Shaping a minibinder against thymidine kinase

A phenylalanine on one of the helices of thymidine kinase sits amid a site made mostly of loops, many of them carrying charged side chains. Here a 63-residue helical minibinder is mutated against that site. Every structure and outcome below is a model's prediction, and none comes from an experiment.

Target sequence: MASLYFTYSAMNAGKSTSLLQVAHNYEERQQHVLLMTPALDDRAGKGRIASRLGIGRDAVSFTHRTDLAAVVRARYMQQAIDCVLIDEAQFLSEEQVWQLSSLADTDNIPVMCYGIRTDAFGNAFPGSAVLLAIADKLVEMKTICHCGRKATMSLRVDEQGNAIRMGQQIAIGGNDRYVSCCRKHWKEAMGLR

Starting binder: MSEDEEIIEMIEEAMGEDLDADELEWLIIFARALMMAADDGEDAKELREILEELEERLRRKRQ

Here is the predicted structure of the unmutated complex.
Amino acid sequence: MASLYFTYSAMNAGKSTSLLQVAHNYEERQQHVLLMTPALDDRAGKGRIASRLGIGRDAVSFTHRTDLAAVVRARYMQQAIDCVLIDEAQFLSEEQVWQLSSLADTDNIPVMCYGIRTDAFGNAFPGSAVLLAIADKLVEMKTICHCGRKATMSLRVDEQGNAIRMGQQIAIGGNDRYVSCCRKHWKEAMGLR
Amino acid sequence: MSEDEEIIEMIEEAMGEDLDADELEWLIIFARALMMAADDGEDAKELREILEELEERLRRKRQ
Repeated sequence: MASLYFTYSAMNAGKSTSLLQVAHNYEERQQHVLLMTPALDDRAGKGRIASRLGIGRDAVSFTHRTDLAAVVRARYMQQAIDCVLIDEAQFLSEEQVWQLSSLADTDNIPVMCYGIRTDAFGNAFPGSAVLLAIADKLVEMKTICHCGRKATMSLRVDEQGNAIRMGQQIAIGGNDRYVSCCRKHWKEAMGLR
Repeated sequence: MSEDEEIIEMIEEAMGEDLDADELEWLIIFARALMMAADDGEDAKELREILEELEERLRRKRQ
């Protein structure tokens, strides 16, 4: 029977590639996927944010107001859908995660969600928290801390590799980046115990 | 103008309206996610300031 999946990583690296490879594998077998990605809605007068934050493919956008099950079911009436792929799943609400579960349970459509768990400050995103609790299958995309332990956190660093903490002034003109690290080294870099 | 700058402008434009709690939470998620993707320290500073204001507005809506 169809399942609800959550594939997650500490960083976005590799996540989009994995999602695109799944889509490619379906398309090679002449099966149809529906890709969904979050968008800043028409309030700003533009639908363009979806394409910039997503994988840049033919995707259906969603907001916090979107009934995902209804959208998928309506599109299914036009063409059978063999899988639903959700990019940036951390944007989902609790209600939306349950809507996706009904597609797996009732409509027998696999739903594969891809995302990250925590923000730059270690706080869980709402969609990720619900998916970790109720998904049928959890797939961790493993990365490695500089110390050799499994990386589970994202740390913001300047060009020299020094951690940038909450409230710290960012150097003008510097290129910040994210690195993955274990929770121990994340806490040390953030000045936490 | 970079894509990050365009998204920041769209968020700021939306903030010019009287947003309900759900809309504020949605923009907060975007700001949190965009901070993780920002390459430019100036954009990251703007997003942090945006996030602080959005969270303040949300706190007021929930009092």

The binder lays its second helix across that phenylalanine, the target's Phe91, while its first helix lies against target Ile49 and Arg52. Each step mutates the best design so far, called the incumbent, and is compared with it.

What happens when the binder's Glu23, early in the second helix, goes to Asp? Predicted affinity is about the same. Glu23 forms a salt bridge with target Arg65, and the shorter Asp keeps it while adding a hydrogen bond to His64. A few contacts fade elsewhere, perhaps offsetting that gain. The starting design remains the incumbent.

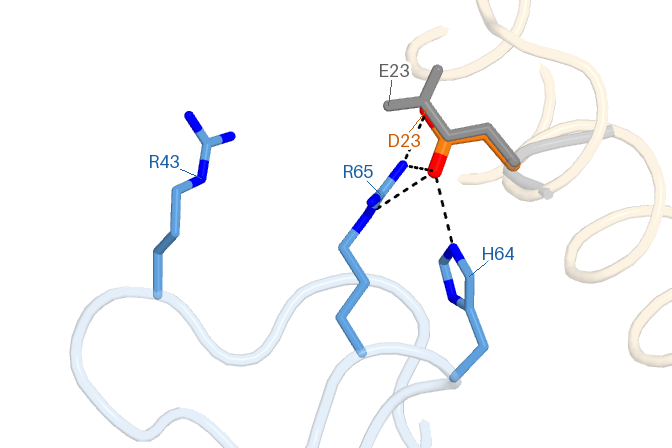
Glu23 to Asp near Arg43, His64 and Arg65, with the old side chain in gray, the new one in orange and target residues in blue. Each close-up shows one of several predicted models, with close polar atoms joined by dashes; a bond that most other predictions lack is treated as absent in the text.

What if Glu23 to Asp comes with Met35 to Leu, further along the same helix? The pair scores level with the incumbent and is not kept. Asp23 behaves as before. Met35 rests against target Phe121 and hydrogen-bonds through its backbone to Arg156 and Tyr178, whereas Leu only grazes Tyr178. Those methionine contacts seem dispensable here, though a new salt bridge from binder Arg48 to target Asp176 may compensate.

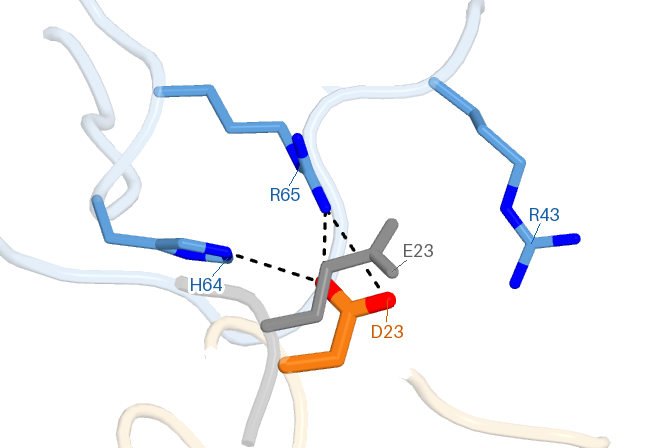
Glu23 to Asp, with target Arg43, His64 and Arg65.

How does the binder fare with Trp26 to His, in the second helix? It is less likely to bind, by the model. Trp26 lies against target Pro38, Phe62, Thr63, His64 and Phe91 and donates a hydrogen bond to the backbone of Ala39. The variant cannot be placed with confidence, plausibly because a smaller, more polar ring covers too little of this patch. Trp26 stays.

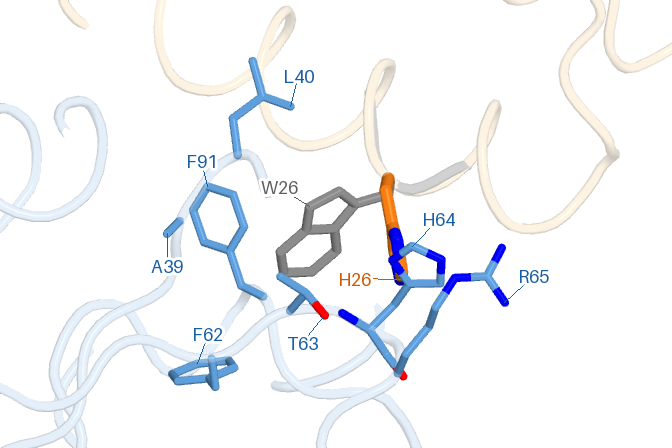
Trp26 to His, overlaid on the earlier pose among target Ala39, Phe62, His64 and Phe91.

What about the binder's loop mutations Glu17 to Tyr and Asp40 to His? Together they score below the incumbent and are dropped. Glu17 has no lasting contact with the target, and Asp40 only brushes its Arg156. The variant has no reliable pose, but such sparse contacts do not explain why, and neither mutation can be blamed alone.

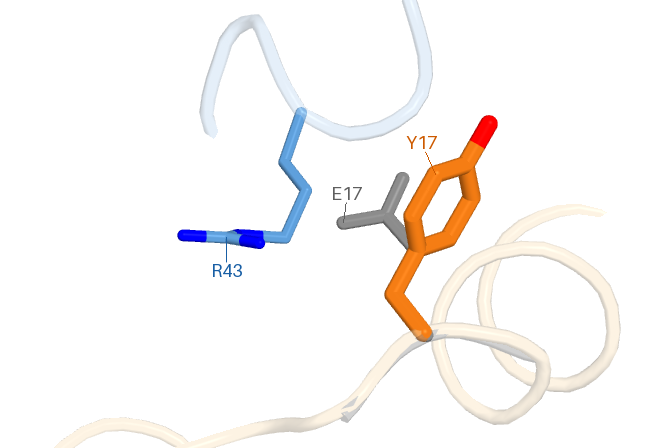
Glu17 to Tyr, overlaid on the earlier pose near target Arg43.

What comes of Trp26 to Tyr with Met36 to Gly, both in the second helix? Predicted affinity is lower, and the pair is set aside. Met36 nestles among target Ile116, Asp119, Ala120, Phe125 and Tyr178. Glycine offers no side chain to fill that space and tends to loosen helices, while tyrosine shrinks the ring at 26. Either could account for the model's failure to settle on a pose.

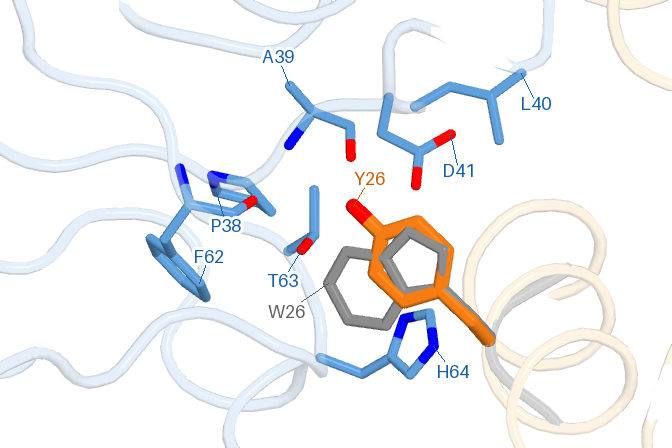
Trp26 to Tyr, overlaid on the earlier pose among target Pro38, Phe62, Thr63 and His64.

What does Glu23 to Trp do? It is predicted to improve binding. The salt bridge from position 23 to target Arg65 goes, but the indole spreads against Asp41, Arg43, Thr63, His64 and Arg65. Flat aromatic rings pack well against arginine and histidine, which may be why this polar patch accepts one. The binder's Asp22 also picks up a salt bridge to Arg65 and a hydrogen bond to His64. The Trp23 design becomes the incumbent.

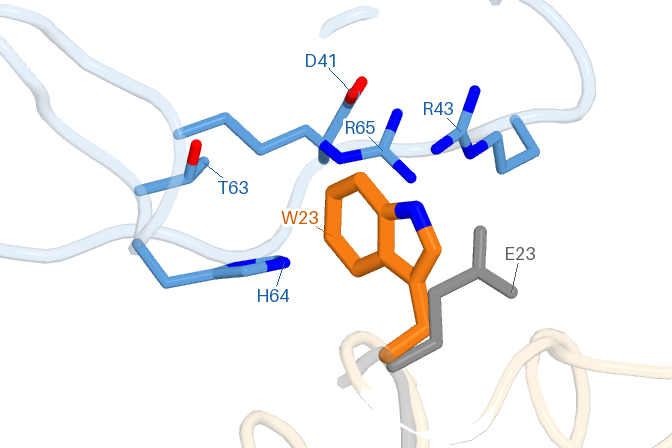
Glu23 to Trp, with target Asp41, Arg43, Thr63, His64 and Arg65.

How does Met36 to Lys compare? It scores far below the incumbent and is discarded. Methionine here touches target Ile116, Asp119 and Ala120, while the lysine variant has no dependable pose. Lysine is similarly long and flexible, but the likely cost of burying its charge seems to outweigh any attraction to Asp119.

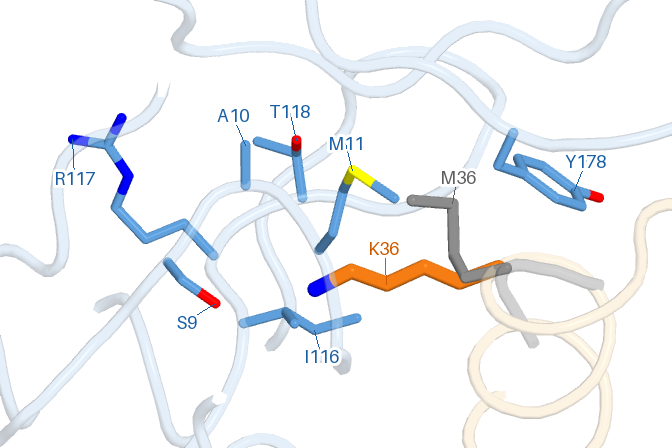
Met36 to Lys, overlaid on the earlier pose near target Ile116, Thr118 and Tyr178.

What follows from Leu51 to Ile, in the binder's third helix? This mutation is predicted to impair binding, so Leu51 remains. Leucine leans on target Phe121, and with isoleucine the binder's placement becomes uncertain. The two are equal in size, but isoleucine branches next to the backbone, which may suit the helix or its packing less well.

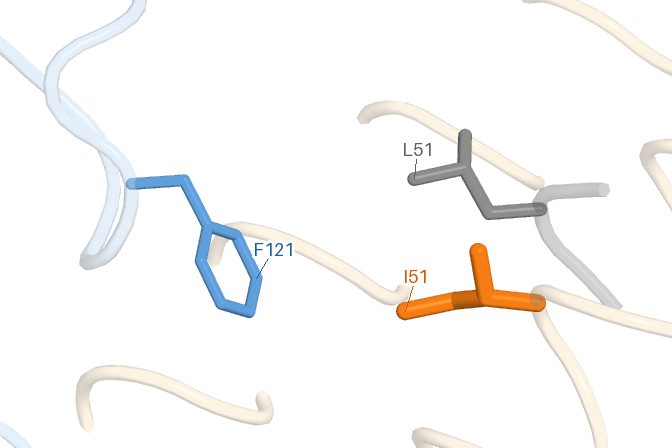
Leu51 to Ile, with target Phe121.

What if Trp26 to Phe is paired with Asp39 to Arg, in the loop after the second helix? Predicted affinity is lower, and neither is kept. Phenylalanine has less surface for the patch around target His64 and Phe91. Asp39 sits at the fringe of target Arg156 and Asp176, so reversing its charge could matter too. With no trustworthy pose, the two effects cannot be separated.

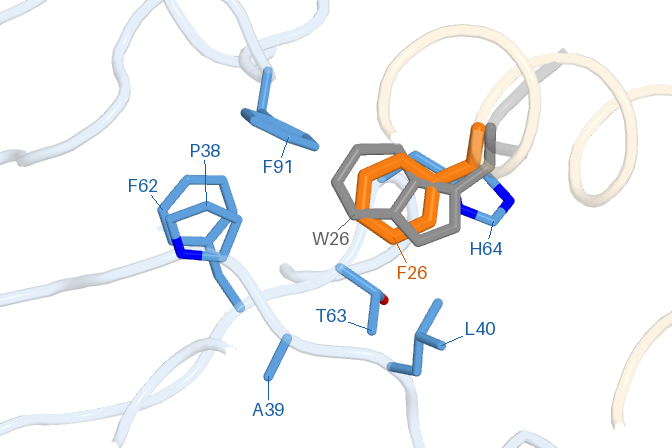
Trp26 to Phe, with target Pro38, Phe62, Thr63, His64 and Phe91.

What is the effect of Asp22 to Gly, near the start of the second helix? By the model, the binder is about as likely to bind as before. Glycine gives up the salt bridge to target Arg65 and the hydrogen bond to His64, which it now hardly reaches. These polar links apparently add little, perhaps because water competes for them. The incumbent keeps Asp22.

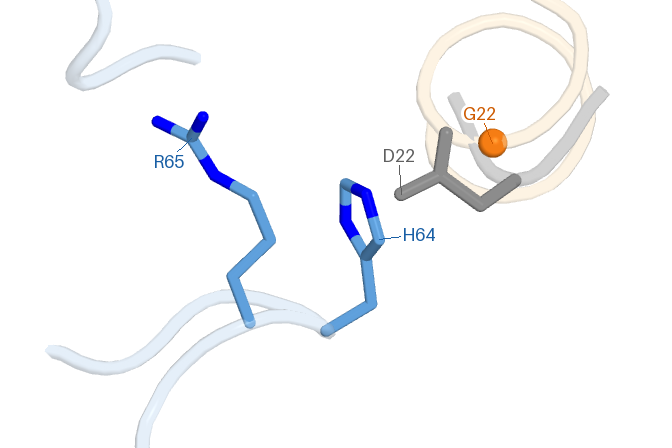
Asp22 to Gly, with target His64 and Arg65.

What about Met36 to Gly by itself? Predicted affinity is far lower, and Met36 stays. The side chain that rests on target Ile116, Asp119 and Ala120 is gone, and no convincing pose emerges. Glycine could therefore have been enough to sink the earlier pairing with Tyr26. Taken with the lysine result, this suggests the spot needs filling with something uncharged.

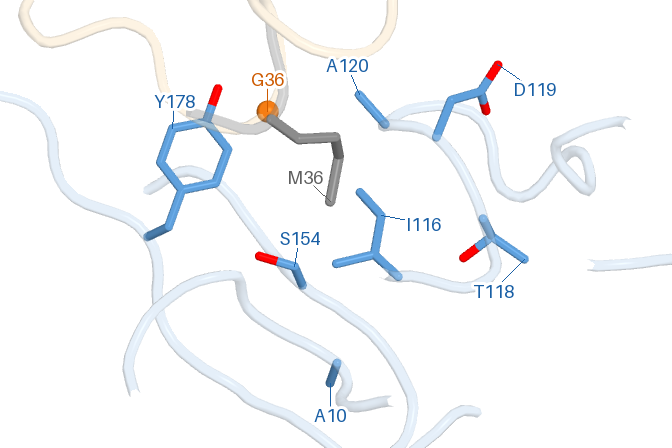
Met36 to Gly, overlaid on the earlier pose near target Ile116, Asp119, Ala120 and Tyr178.

How does the second helix take Phe30 to Trp? The variant scores far above the incumbent and replaces it. Phe30 lies against target Pro38, Ala39, Leu40 and Phe91. Tryptophan keeps all of these and reaches Arg52, while binder Leu27 comes to touch target Leu40. The larger ring probably fills this mostly nonpolar hollow better, even though binder Trp26 slips away from Pro38 and Phe62.

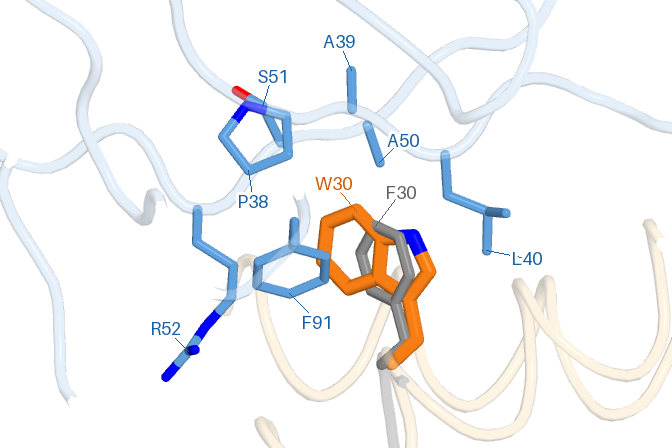
Phe30 to Trp, with target Pro38, Ala39, Leu40, Arg52 and Phe91.

And Leu34 to Phe, one helical turn along? It makes the binder less likely to bind, by the model, and is not adopted. Leucine touches target Arg52, and phenylalanine adds Ala50 and Leu53. However, in the first helix, Glu6 loses target Ala50 and Ile7 loses Ser51 and Arg52. The ring may be crowding that helix off the loop.

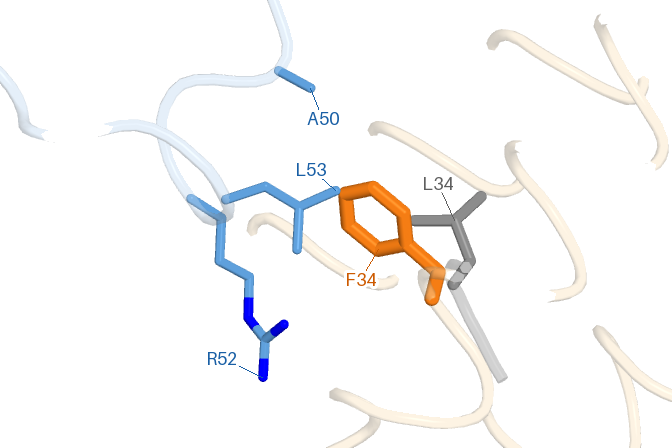
Leu34 to Phe, with target Ala50, Arg52 and Leu53.

What happens with Ala37 to Arg, at the end of the second helix, plus Asp40 to Ser in the following loop? Predicted affinity is higher, and this design becomes the incumbent. Ala37 skims target Arg52, while arginine makes only glancing contact with Asn12, Glu88 and Tyr178. Asp40 merely brushes Arg156 and Gly174, whereas Ser40 hydrogen-bonds to Arg156 through its backbone. Binder Met10 also settles onto target Ile49 and Ala50. A better-seated loop may help, but neither mutation is tested alone.

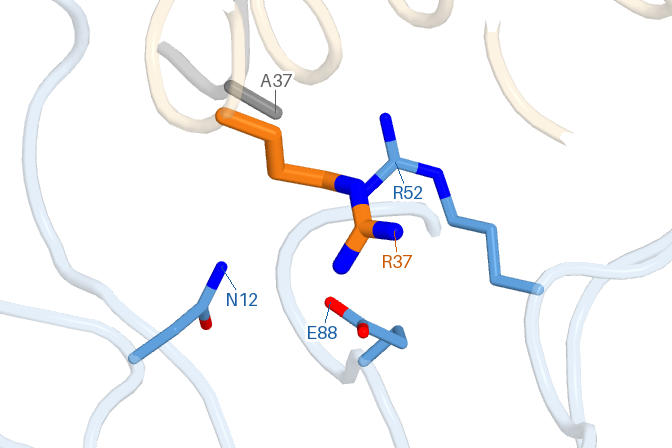
Ala37 to Arg, with target Asn12, Arg52 and Glu88.

What results from Trp26 to Tyr together with Met35 to Ile? The pair is predicted to impair binding and is left behind. Ile35 preserves methionine's contact with target Phe121 and its backbone hydrogen bond to Tyr178. Tyr26 keeps Thr63 and His64, gains Leu40 and a hydrogen bond to the backbone of Ala39, but loses Phe91. That loss is a plausible cause, though isoleucine's weaker liking for helices could contribute.

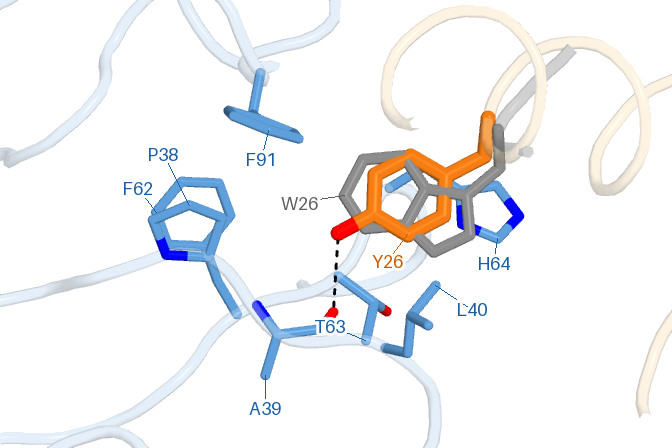
Trp26 to Tyr, with target Ala39, Leu40, Thr63, His64 and Phe91.

The best design overall carries Glu23 to Trp, Phe30 to Trp, Ala37 to Arg and Asp40 to Ser. It scores far above the start, and its interface is modelled with confidence.

Final binder: MSEDEEIIEMIEEAMGEDLDADWLEWLIIWARALMMRADSGEDAKELREILEELEERLRRKRQ

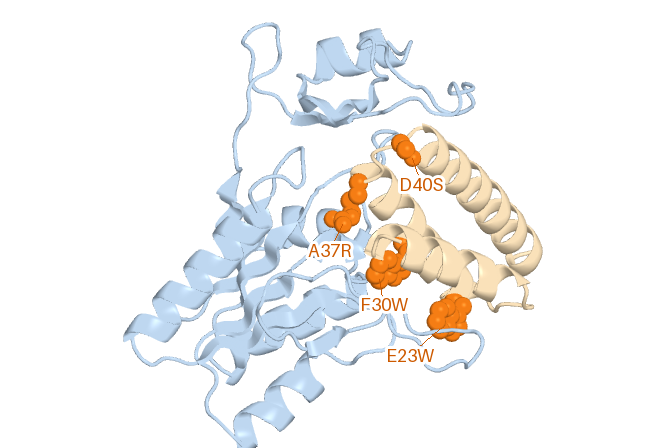
The final complex, with the target in pale blue, the binder in pale orange and the mutated side chains as orange spheres.

For this target, the predictions favor a helix with large aromatics along one face: binder Trp23 against target Arg43 and His64, Trp26 between His64 and Phe91, and Trp30 in the hollow formed by Pro38, Ala39, Leu40 and Phe91. Binder Ile29 and Ala33 add nonpolar cover to Phe91 and Phe125, and Arg32 pairs with Asp119, though these positions go untested. Position 36 appears to need a long, uncharged side chain such as methionine beside target Ile116, and Arg37 with Ser40 is favored as a pair.

The predictions discourage glycine or lysine at 36, phenylalanine at 34 and isoleucine at 51. Every variant with a smaller ring at 26 also scores lower, although only histidine is tried alone. Salt bridges from positions 22 and 23 to target Arg65 seem to matter less than well-fitted packing around Phe91 and the neighboring loops.